# Nanobody variants against an ArsR family regulator

The target is an ArsR family transcriptional regulator from Nitrososphaerota.

Target sequence: MSANHGQLVFTRFNHTEIAILTLLVKKSLHVRALRRELADNGAVSKHLKHLEELDLIKREKIKGRIINILTPKGRQVAKTFKILVV

Starting nanobody, numbered sequentially along the chain: QVQLVESGGGLAQAGGSLRLSCAASGRTSSIDVSAWFRQPPGKEREFVAAGFWSFGLLYYADSVKGRFTISRDNAKNTVYLQMNSLKPEDTAVYYCAAFELSDDPDEPPKMYWGQGTQVTVSS

Predicted complex (target, then binder):
Amino acid sequence: MSANHGQLVFTRFNHTEIAILTLLVKKSLHVRALRRELADNGAVSKHLKHLEELDLIKREKIKGRIINILTPKGRQVAKTFKILVV
Amino acid sequence: QVQLVESGGGLAQAGGSLRLSCAASGRTSSIDVSAWFRQPPGKEREFVAAGFWSFGLLYYADSVKGRFTISRDNAKNTVYLQMNSLKPEDTAVYYCAAFELSDDPDEPPKMYWGQGTQVTVSS
């Protein structure tokens, strides 16, 4: 690790992405279920792609549907964030 | 264990800037997440900003987004909060926190807190 000698790129995280991770702690969900649970669902698919790029979720085809599933990393982030904002 | 000491607080004018520092000592390699919280006068402590260092992620409260920046100098074991465009409502005691995540995701993280540093923003 050489954070002081290289340019470290940090990605900003927003409240919608945290809300998605929080819902997925309880159970894995298809995108339609996530849109239904979120107040502003206009960008849910974009947020899911971003979370997948960050290795916080994975997407698997289960019984003909694409299901969003937390990775172990994503579960740690979601649980830690719950402590930060409570 | 880990000890955290904040510094850099003080009096600022509205529109001004301050940089807070949080120096860590002890078992600093165990710190996975750093955060800043604040407690305004007569109010509950509230979240300000966090860095999830090993994950490359930053998160900010909406009230400070675009004005405050969290960063870390790993060689100095120091976390910073750069506060720009300060407002009177930013007046608070600012606390640094560090989190050691467990390998067991069912275990809560260990939390360490600084003693706080006062920031006062006058109009």
């Amino acid at each position: 690790m050489s954070a002081n000698h290289g340019q470290l790129v940090f990605t900003r995280f927003n409240h919608t992405e945290i809300a998605i991770l929080t819902l997925l702690v309880k159970k894995s969900l298809h995108v339609r279920a996530l849109r239904r649970e979120l107040a502003d669902n206009g960008a849910v698919s974009k947020h899911l792609k971003h979370l997948e790029e960050l290795d916080l979720i994975k997407r698997e085809k289960i019984k003909g549907r694409i299901i969003n599933i937390l990775t172990p990393k994503g579960r740690q982030v979601a649980k830690t964030f719950k402590i930060l904002v409570v | 264990q880990v000890q955290l000491v904040e510094s850099g607080g003080g009096l600022a004018q509205a529109g001004g800037s301050l940089r807070l520092s949080c120096a860590a000592s002890g078992r600093t390699s165990s710190i996975d997440v750093s955060a800043w919280f604040r407690q305004p006068p007569g109010k509950e402590r509230e979240f300000v900003a966090a860095g999830f260092w090993s994950f490359g992620l930053l998160y900010y409260a909406d009230s400070v987004k675009g004005r405050f920046t969290i960063s870390r100098d790993n060689a100095k074991n120091t976390v910073y909060l750069q506060m720009n465009s300060l407002k009177p409502e930013d007046t608070a005691v600012y606390y640094c926190a560090a989190f050691e995540l467990s390998d067991d995701p069912d275990e809560p993280p260990k939390m360490y807190w600084g003693q706080g540093t006062q920031v006062t923003v006058s109009s």

All structures here are modeled, and every effect on binding is a prediction drawn from them, not a measurement.

## 1. F52R

The binder mutation F52R is strongly disfavored by the calculation. In the starting design, F52 of CDR2 rests against target V77, T80 and L84, a largely nonpolar helical surface. With arginine, the model cannot place the binder reliably. A likely reason is that a charged side chain replaces a flat, hydrophobic ring where nothing offsets the cost of burying it. F52 stays.

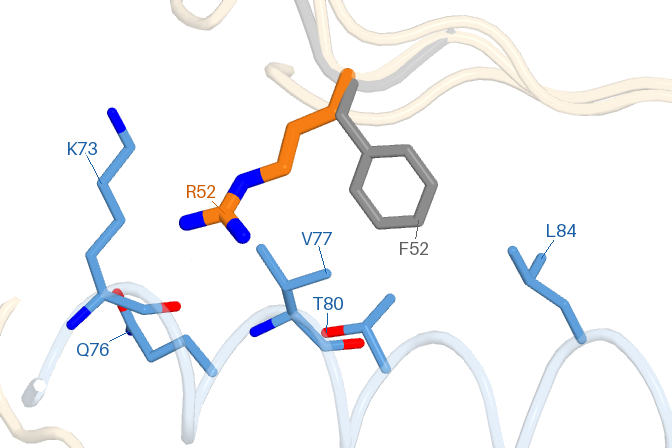
F52R laid onto the earlier design's pose near target V77, T80 and L84, with the old side chain in gray, the new one in orange and target residues in blue. The close-ups each come from a single predicted structure, whose polar contacts are dashed; the discussion ignores those that don't recur across predictions.

## 2. D106E

With D106E in CDR3, predicted binding is essentially unchanged. Binder D106 forms a salt bridge with target K79, and glutamate forms the same bridge. The flexible lysine can presumably accommodate the extra methylene, so either acid serves. The mutation is not carried forward.

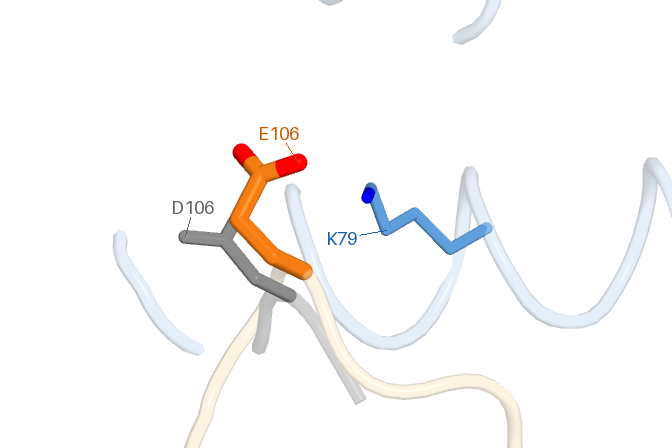
Binder mutation D106E beside target K79.

## 3. Y59K

Y59K, in CDR2, ranks worse than the starting design. Binder Y59 lies against target F13, N14, I18 and F81, whereas the lysine variant yields no dependable binding geometry. This patch is mostly hydrophobic and probably makes a poor home for a positive charge. Tyrosine is retained.

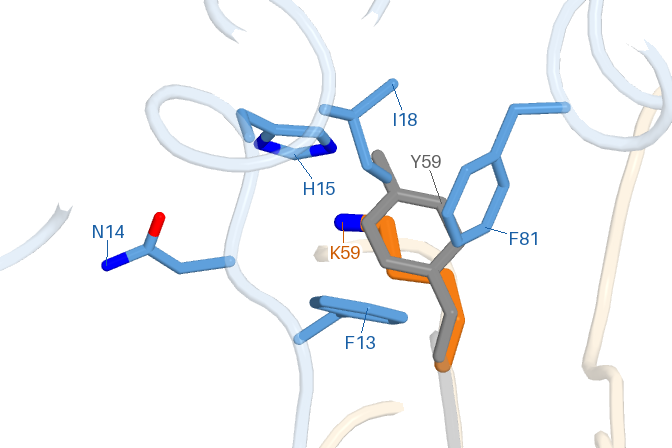
Binder mutation Y59K with target F13, N14, I18 and F81.

## 4. Y59L

Y59L is predicted to be tolerated, ranking about level with the starting design. Binder L59 keeps the contacts with target F13, I18 and F81 and gives up the one with polar N14. Set beside the lysine result, this suggests that hydrophobic contact matters more here than the tyrosine's ring or hydroxyl. Leucine offers no gain, so Y59 remains.

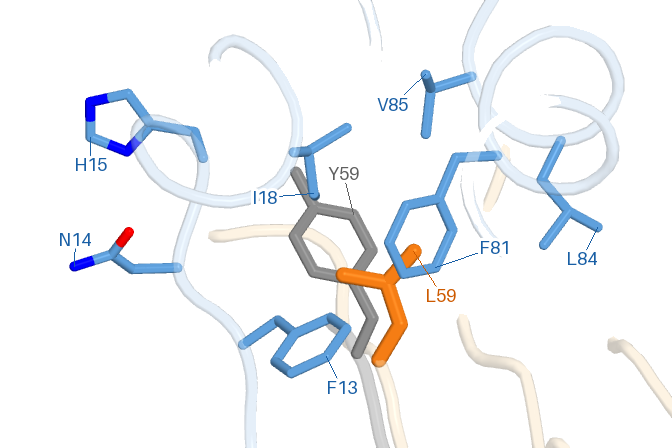
Binder mutation Y59L among target F13, N14, I18 and F81.

## 5. V33F

The calculation disfavors V33F in CDR1. Binder V33 only grazes target T80, which might seem to leave space for a larger side chain, but the phenylalanine complex is too uncertain to read contacts from. The ring may crowd the target helix or neighboring binder loops. A light contact need not mean an empty pocket, and valine stays.

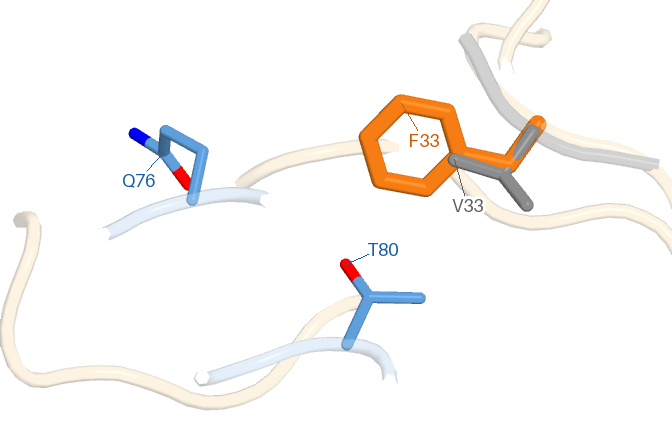
Binder mutation V33F near target Q76 and T80.

## 6. G56N

G56N in CDR2 leaves predicted binding about where it was. Binder G56 makes a backbone-to-backbone hydrogen bond with target T11. Asparagine preserves it and adds contact with target F10. There is evidently room for a side chain in the model, though a polar amide may gain little from an aromatic neighbor. The starting design remains the best so far.

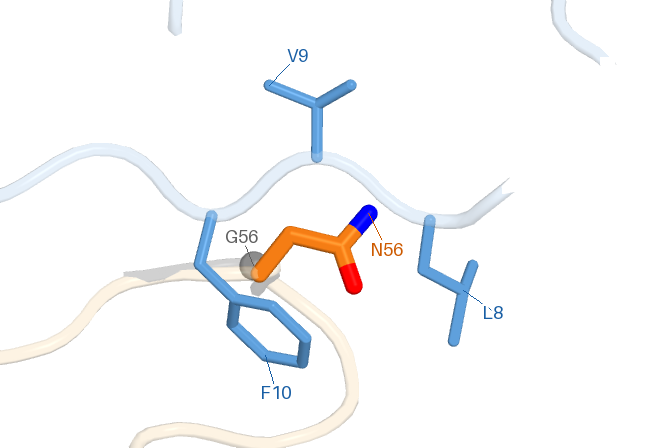
Binder mutation G56N alongside target L8, V9 and F10.

## 7. G56E and Y59D

Together, G56E and Y59D are predicted to be highly damaging. Before the change, binder G56 hydrogen-bonds to the backbone of target T11, and binder Y59 covers target F13, N14, I18 and F81. Afterward, no trustworthy arrangement of the complex emerges.

Both mutations bring negative charge toward hydrophobic target residues, a plausible cause of the drop. Aspartate also removes most of the side chain at position 59. Neither is tested alone, so their shares cannot be separated, and both are discarded.

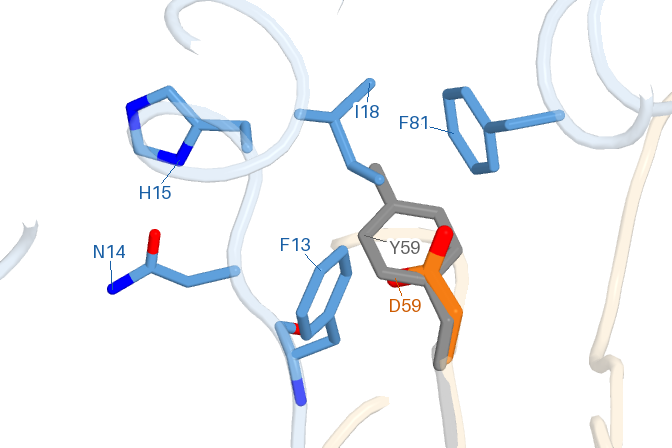
Y59D from the paired variant, laid onto the earlier design's pose near target F13, N14, I18 and F81.

## 8. L58E and Y59W

Predicted binding is reduced when L58E and Y59W are combined in CDR2. Binder L58 touches target F10 and forms backbone hydrogen bonds with target T11 and F13. Glutamate keeps these interactions and adds packing and a salt bridge with target R12. Tryptophan at binder position 59 still meets target I18 and F81, but trades F13 and N14 for L84 and V85.

The contacts do not clearly explain the decline. Losing the side-chain contact with target F13 could matter, as could placing an acid beside F10. A new salt bridge evidently does not guarantee a better ranking, and neither mutation is kept.

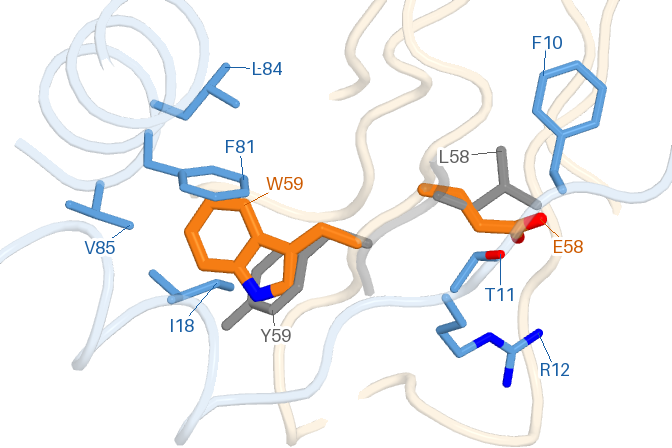
Binder mutations L58E and Y59W with target F10, R12, I18, F81, L84 and V85.

## 9. L57V

L57V in CDR2 ranks about the same as the starting design. Binder L57 reaches target F13, L54 and L56, while the shorter valine reaches only F13. The more distant contacts therefore appear to bring little net benefit. The best design so far is unchanged.

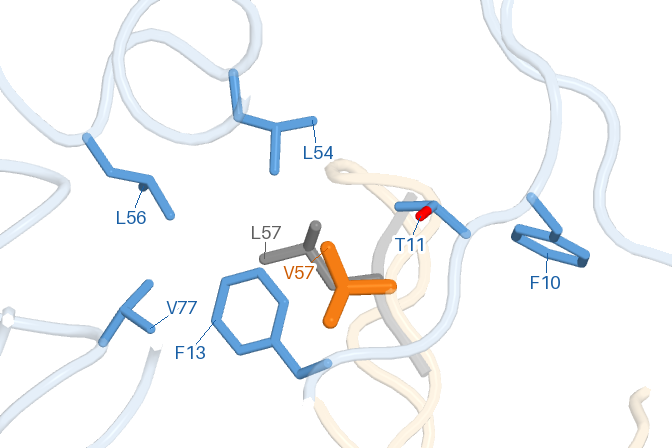
Binder mutation L57V near target F13, L54 and L56.

## 10. L58P

L58P is disfavored by the calculation. Binder L58 contacts target F10 and pairs its backbone with target T11 and F13, but with proline the binder's placement becomes uncertain. Proline has no amide hydrogen to donate and restricts backbone angles, so it probably disrupts this strand-like pairing. L58 is retained.

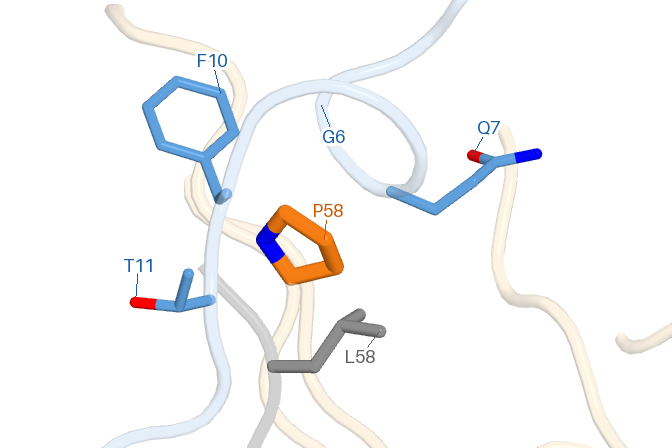
Binder mutation L58P near target F10 and T11.

## 11. F55L and L101F

The combination of F55L in CDR2 and L101F in CDR3 ranks better than the starting design. Binder F55 lies against target K73 and V77, whereas leucine there contacts target L56. Binder L101 only skims target Q76 and T80, while phenylalanine settles against Q76.

Elsewhere, binder L57 gains contact with target T11, binder Y59 with target V85, and binder F99 with target T80. Binder P105 loses its backbone hydrogen bond to target K79. Moving aromatic bulk from one loop to the other may let both sit more closely, but neither mutation can be credited individually. Both are carried forward.

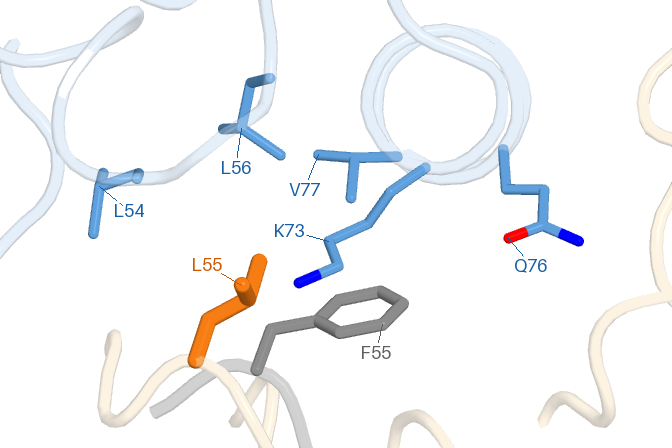
F55L from the paired variant, with target L56, K73 and V77.

## 12. L57G

L57G improves predicted binding over the best design so far. Binder L57 now contacts target T11, F13 and L54, and glycine keeps only a faint touch on T11 and F13. However, binder F52 now reaches target F13, binder F101 reaches target V77, and binder E107 forms a backbone hydrogen bond to target Q76. A salt bridge between binder D106 and target R75, present in the preceding model, is lost.

The leucine may have been holding its neighbors away from the target despite making contacts of its own. Branched valine, neutral in the starting background, may still have been too bulky to help. G57 is adopted.

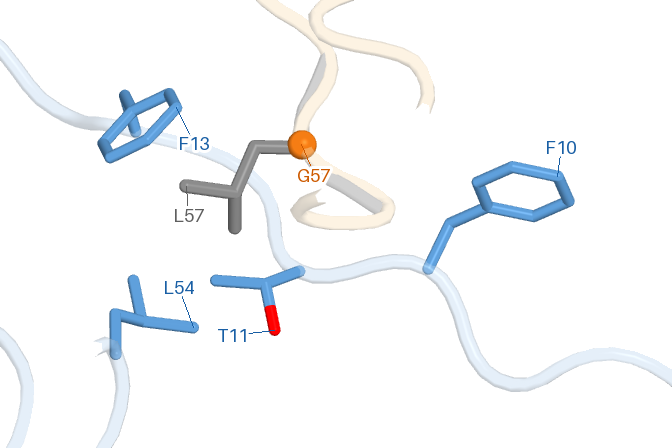
Binder mutation L57G beside target T11, F13 and L54.

## 13. G56L

G56L is predicted to be advantageous. Leucine preserves the backbone hydrogen bond that glycine makes with target T11, and adds contacts with target L8, V9 and F10. Asparagine at this position reached only F10 and made no difference, albeit in an earlier background. A nonpolar side chain seems better matched to this hydrophobic loop. Binder L56 joins the best design so far.

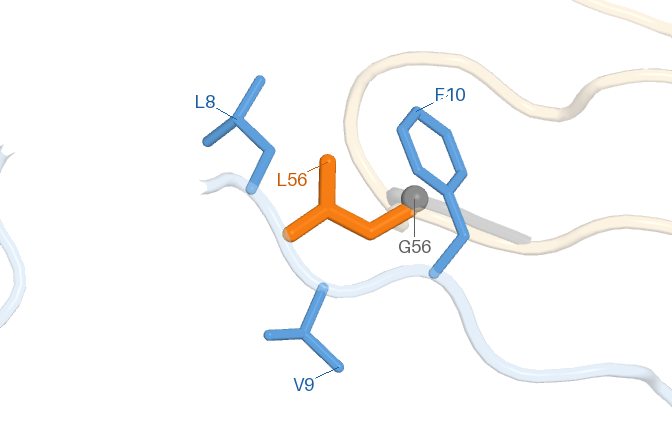
Binder mutation G56L alongside target L8, V9 and F10.

## 14. G57L

Restoring leucine with G57L ranks worse than the best design so far. Binder G57 brushes target F10, T11 and F13, while leucine again presses against T11, F13 and L54. Binder Y59 gains contact with target F13 and a hydrogen bond to target H15, which binder D62 also touches.

In exchange, binder F52 loses target F13, and binder P105 and E107 lose their backbone hydrogen bonds to target Q76. This partly reverses the changes seen with L57G and supports the inference that bulk here alters how the whole binder sits. Glycine stays.

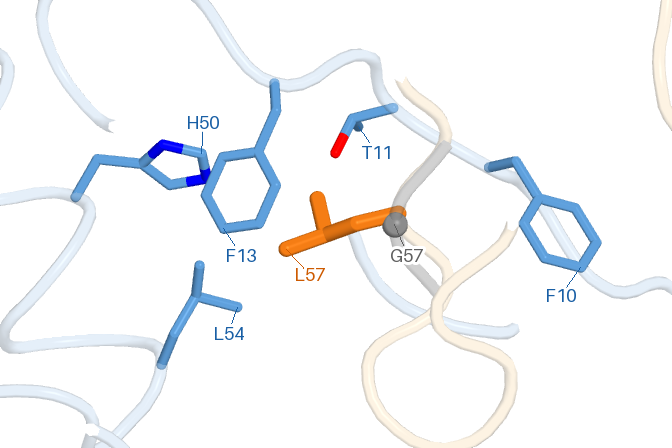
Binder mutation G57L near target T11, F13 and L54.

## 15. E107G

The calculation is essentially indifferent to E107G in CDR3. Binder residue 107 hydrogen-bonds to target Q76 through its backbone, which glycine does equally well, so the acidic side chain appears dispensable. Binder P109 loses contact with target K79 and T80 at no evident cost. E107 is kept.

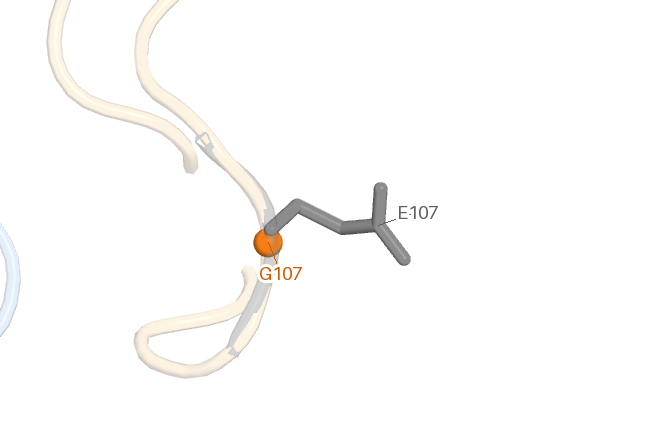
Binder mutation E107G, with no target residue close enough to be drawn.

## 16. G57A

G57A is favored by the calculation over the best design so far. Where glycine only glances off target F10, T11 and F13, the alanine methyl sits against F13. Binder L55 and Y59 also gain contact with that ring. Alanine probably fills a small gap without the crowding attributed to leucine, and it may also steady the loop. The mutation is kept.

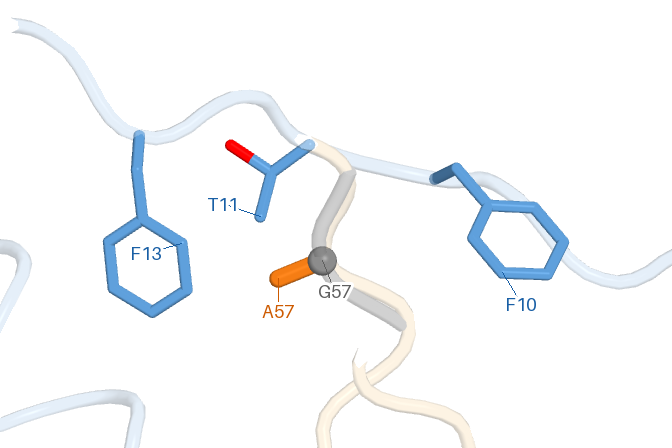
Binder mutation G57A beside target F10, T11 and F13.

## What this target wants from a binder

The best design overall carries F55L, G56L, L57A and L101F. It ranks far better than the starting nanobody, and its interface is modeled with confidence.

Final sequence: QVQLVESGGGLAQAGGSLRLSCAASGRTSSIDVSAWFRQPPGKEREFVAAGFWSLLALYYADSVKGRFTISRDNAKNTVYLQMNSLKPEDTAVYYCAAFEFSDDPDEPPKMYWGQGTQVTVSS

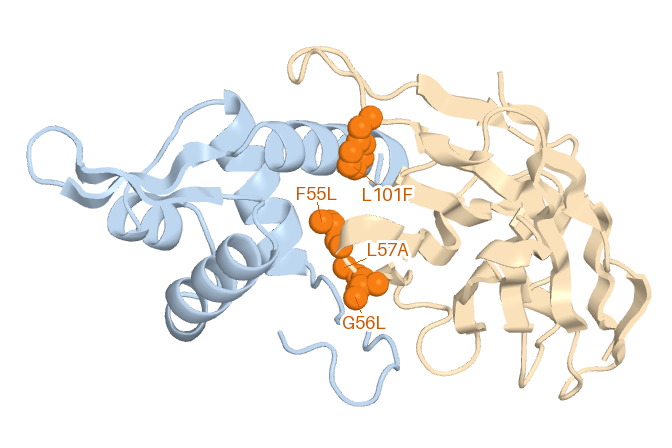
The whole final complex, with the target in pale blue, the binder in pale orange and side chains that differ from the start as orange spheres.

The predictions favor a CDR2 that pairs its backbone with the target's N-terminal loop and surrounds it with nonpolar side chains. Binder positions 56 and 58 hydrogen-bond to target T11, and 58 also to F13. Leucine suits both, with position 56 covering target L8 and F10. Position 57 does best with a small residue, alanine ahead of glycine and glycine ahead of leucine. Target F13 is the hub, contacted by binder F52, L55, A57 and Y59.

The target's C-terminal helix calls for hydrophobic coverage. Binder F52 spans target V77, T80, F81 and L84, while position 59 meets target I18 and F81 and accepts tyrosine or leucine. Binder F37, F47, F99, P109 and M111 gather around target I83 and L84, though their importance is untested. Phenylalanine at binder position 101, against target Q76 and V77, is favored as a pair with leucine at 55.

The polar edge appears more forgiving. CDR3 makes backbone hydrogen bonds to target Q76 and K79, and binder D106 pairs with target R75 in the final model. Glutamate at 106 and glycine at 107 are each tolerated.

The predictions argue against positive charge at binder positions 52 and 59, proline at 58, phenylalanine at 33 and leucine at 57, as well as the G56E/Y59D and L58E/Y59W combinations. Overall, they favor preserved backbone pairing and nonpolar side chains sized to let their neighbors reach the target.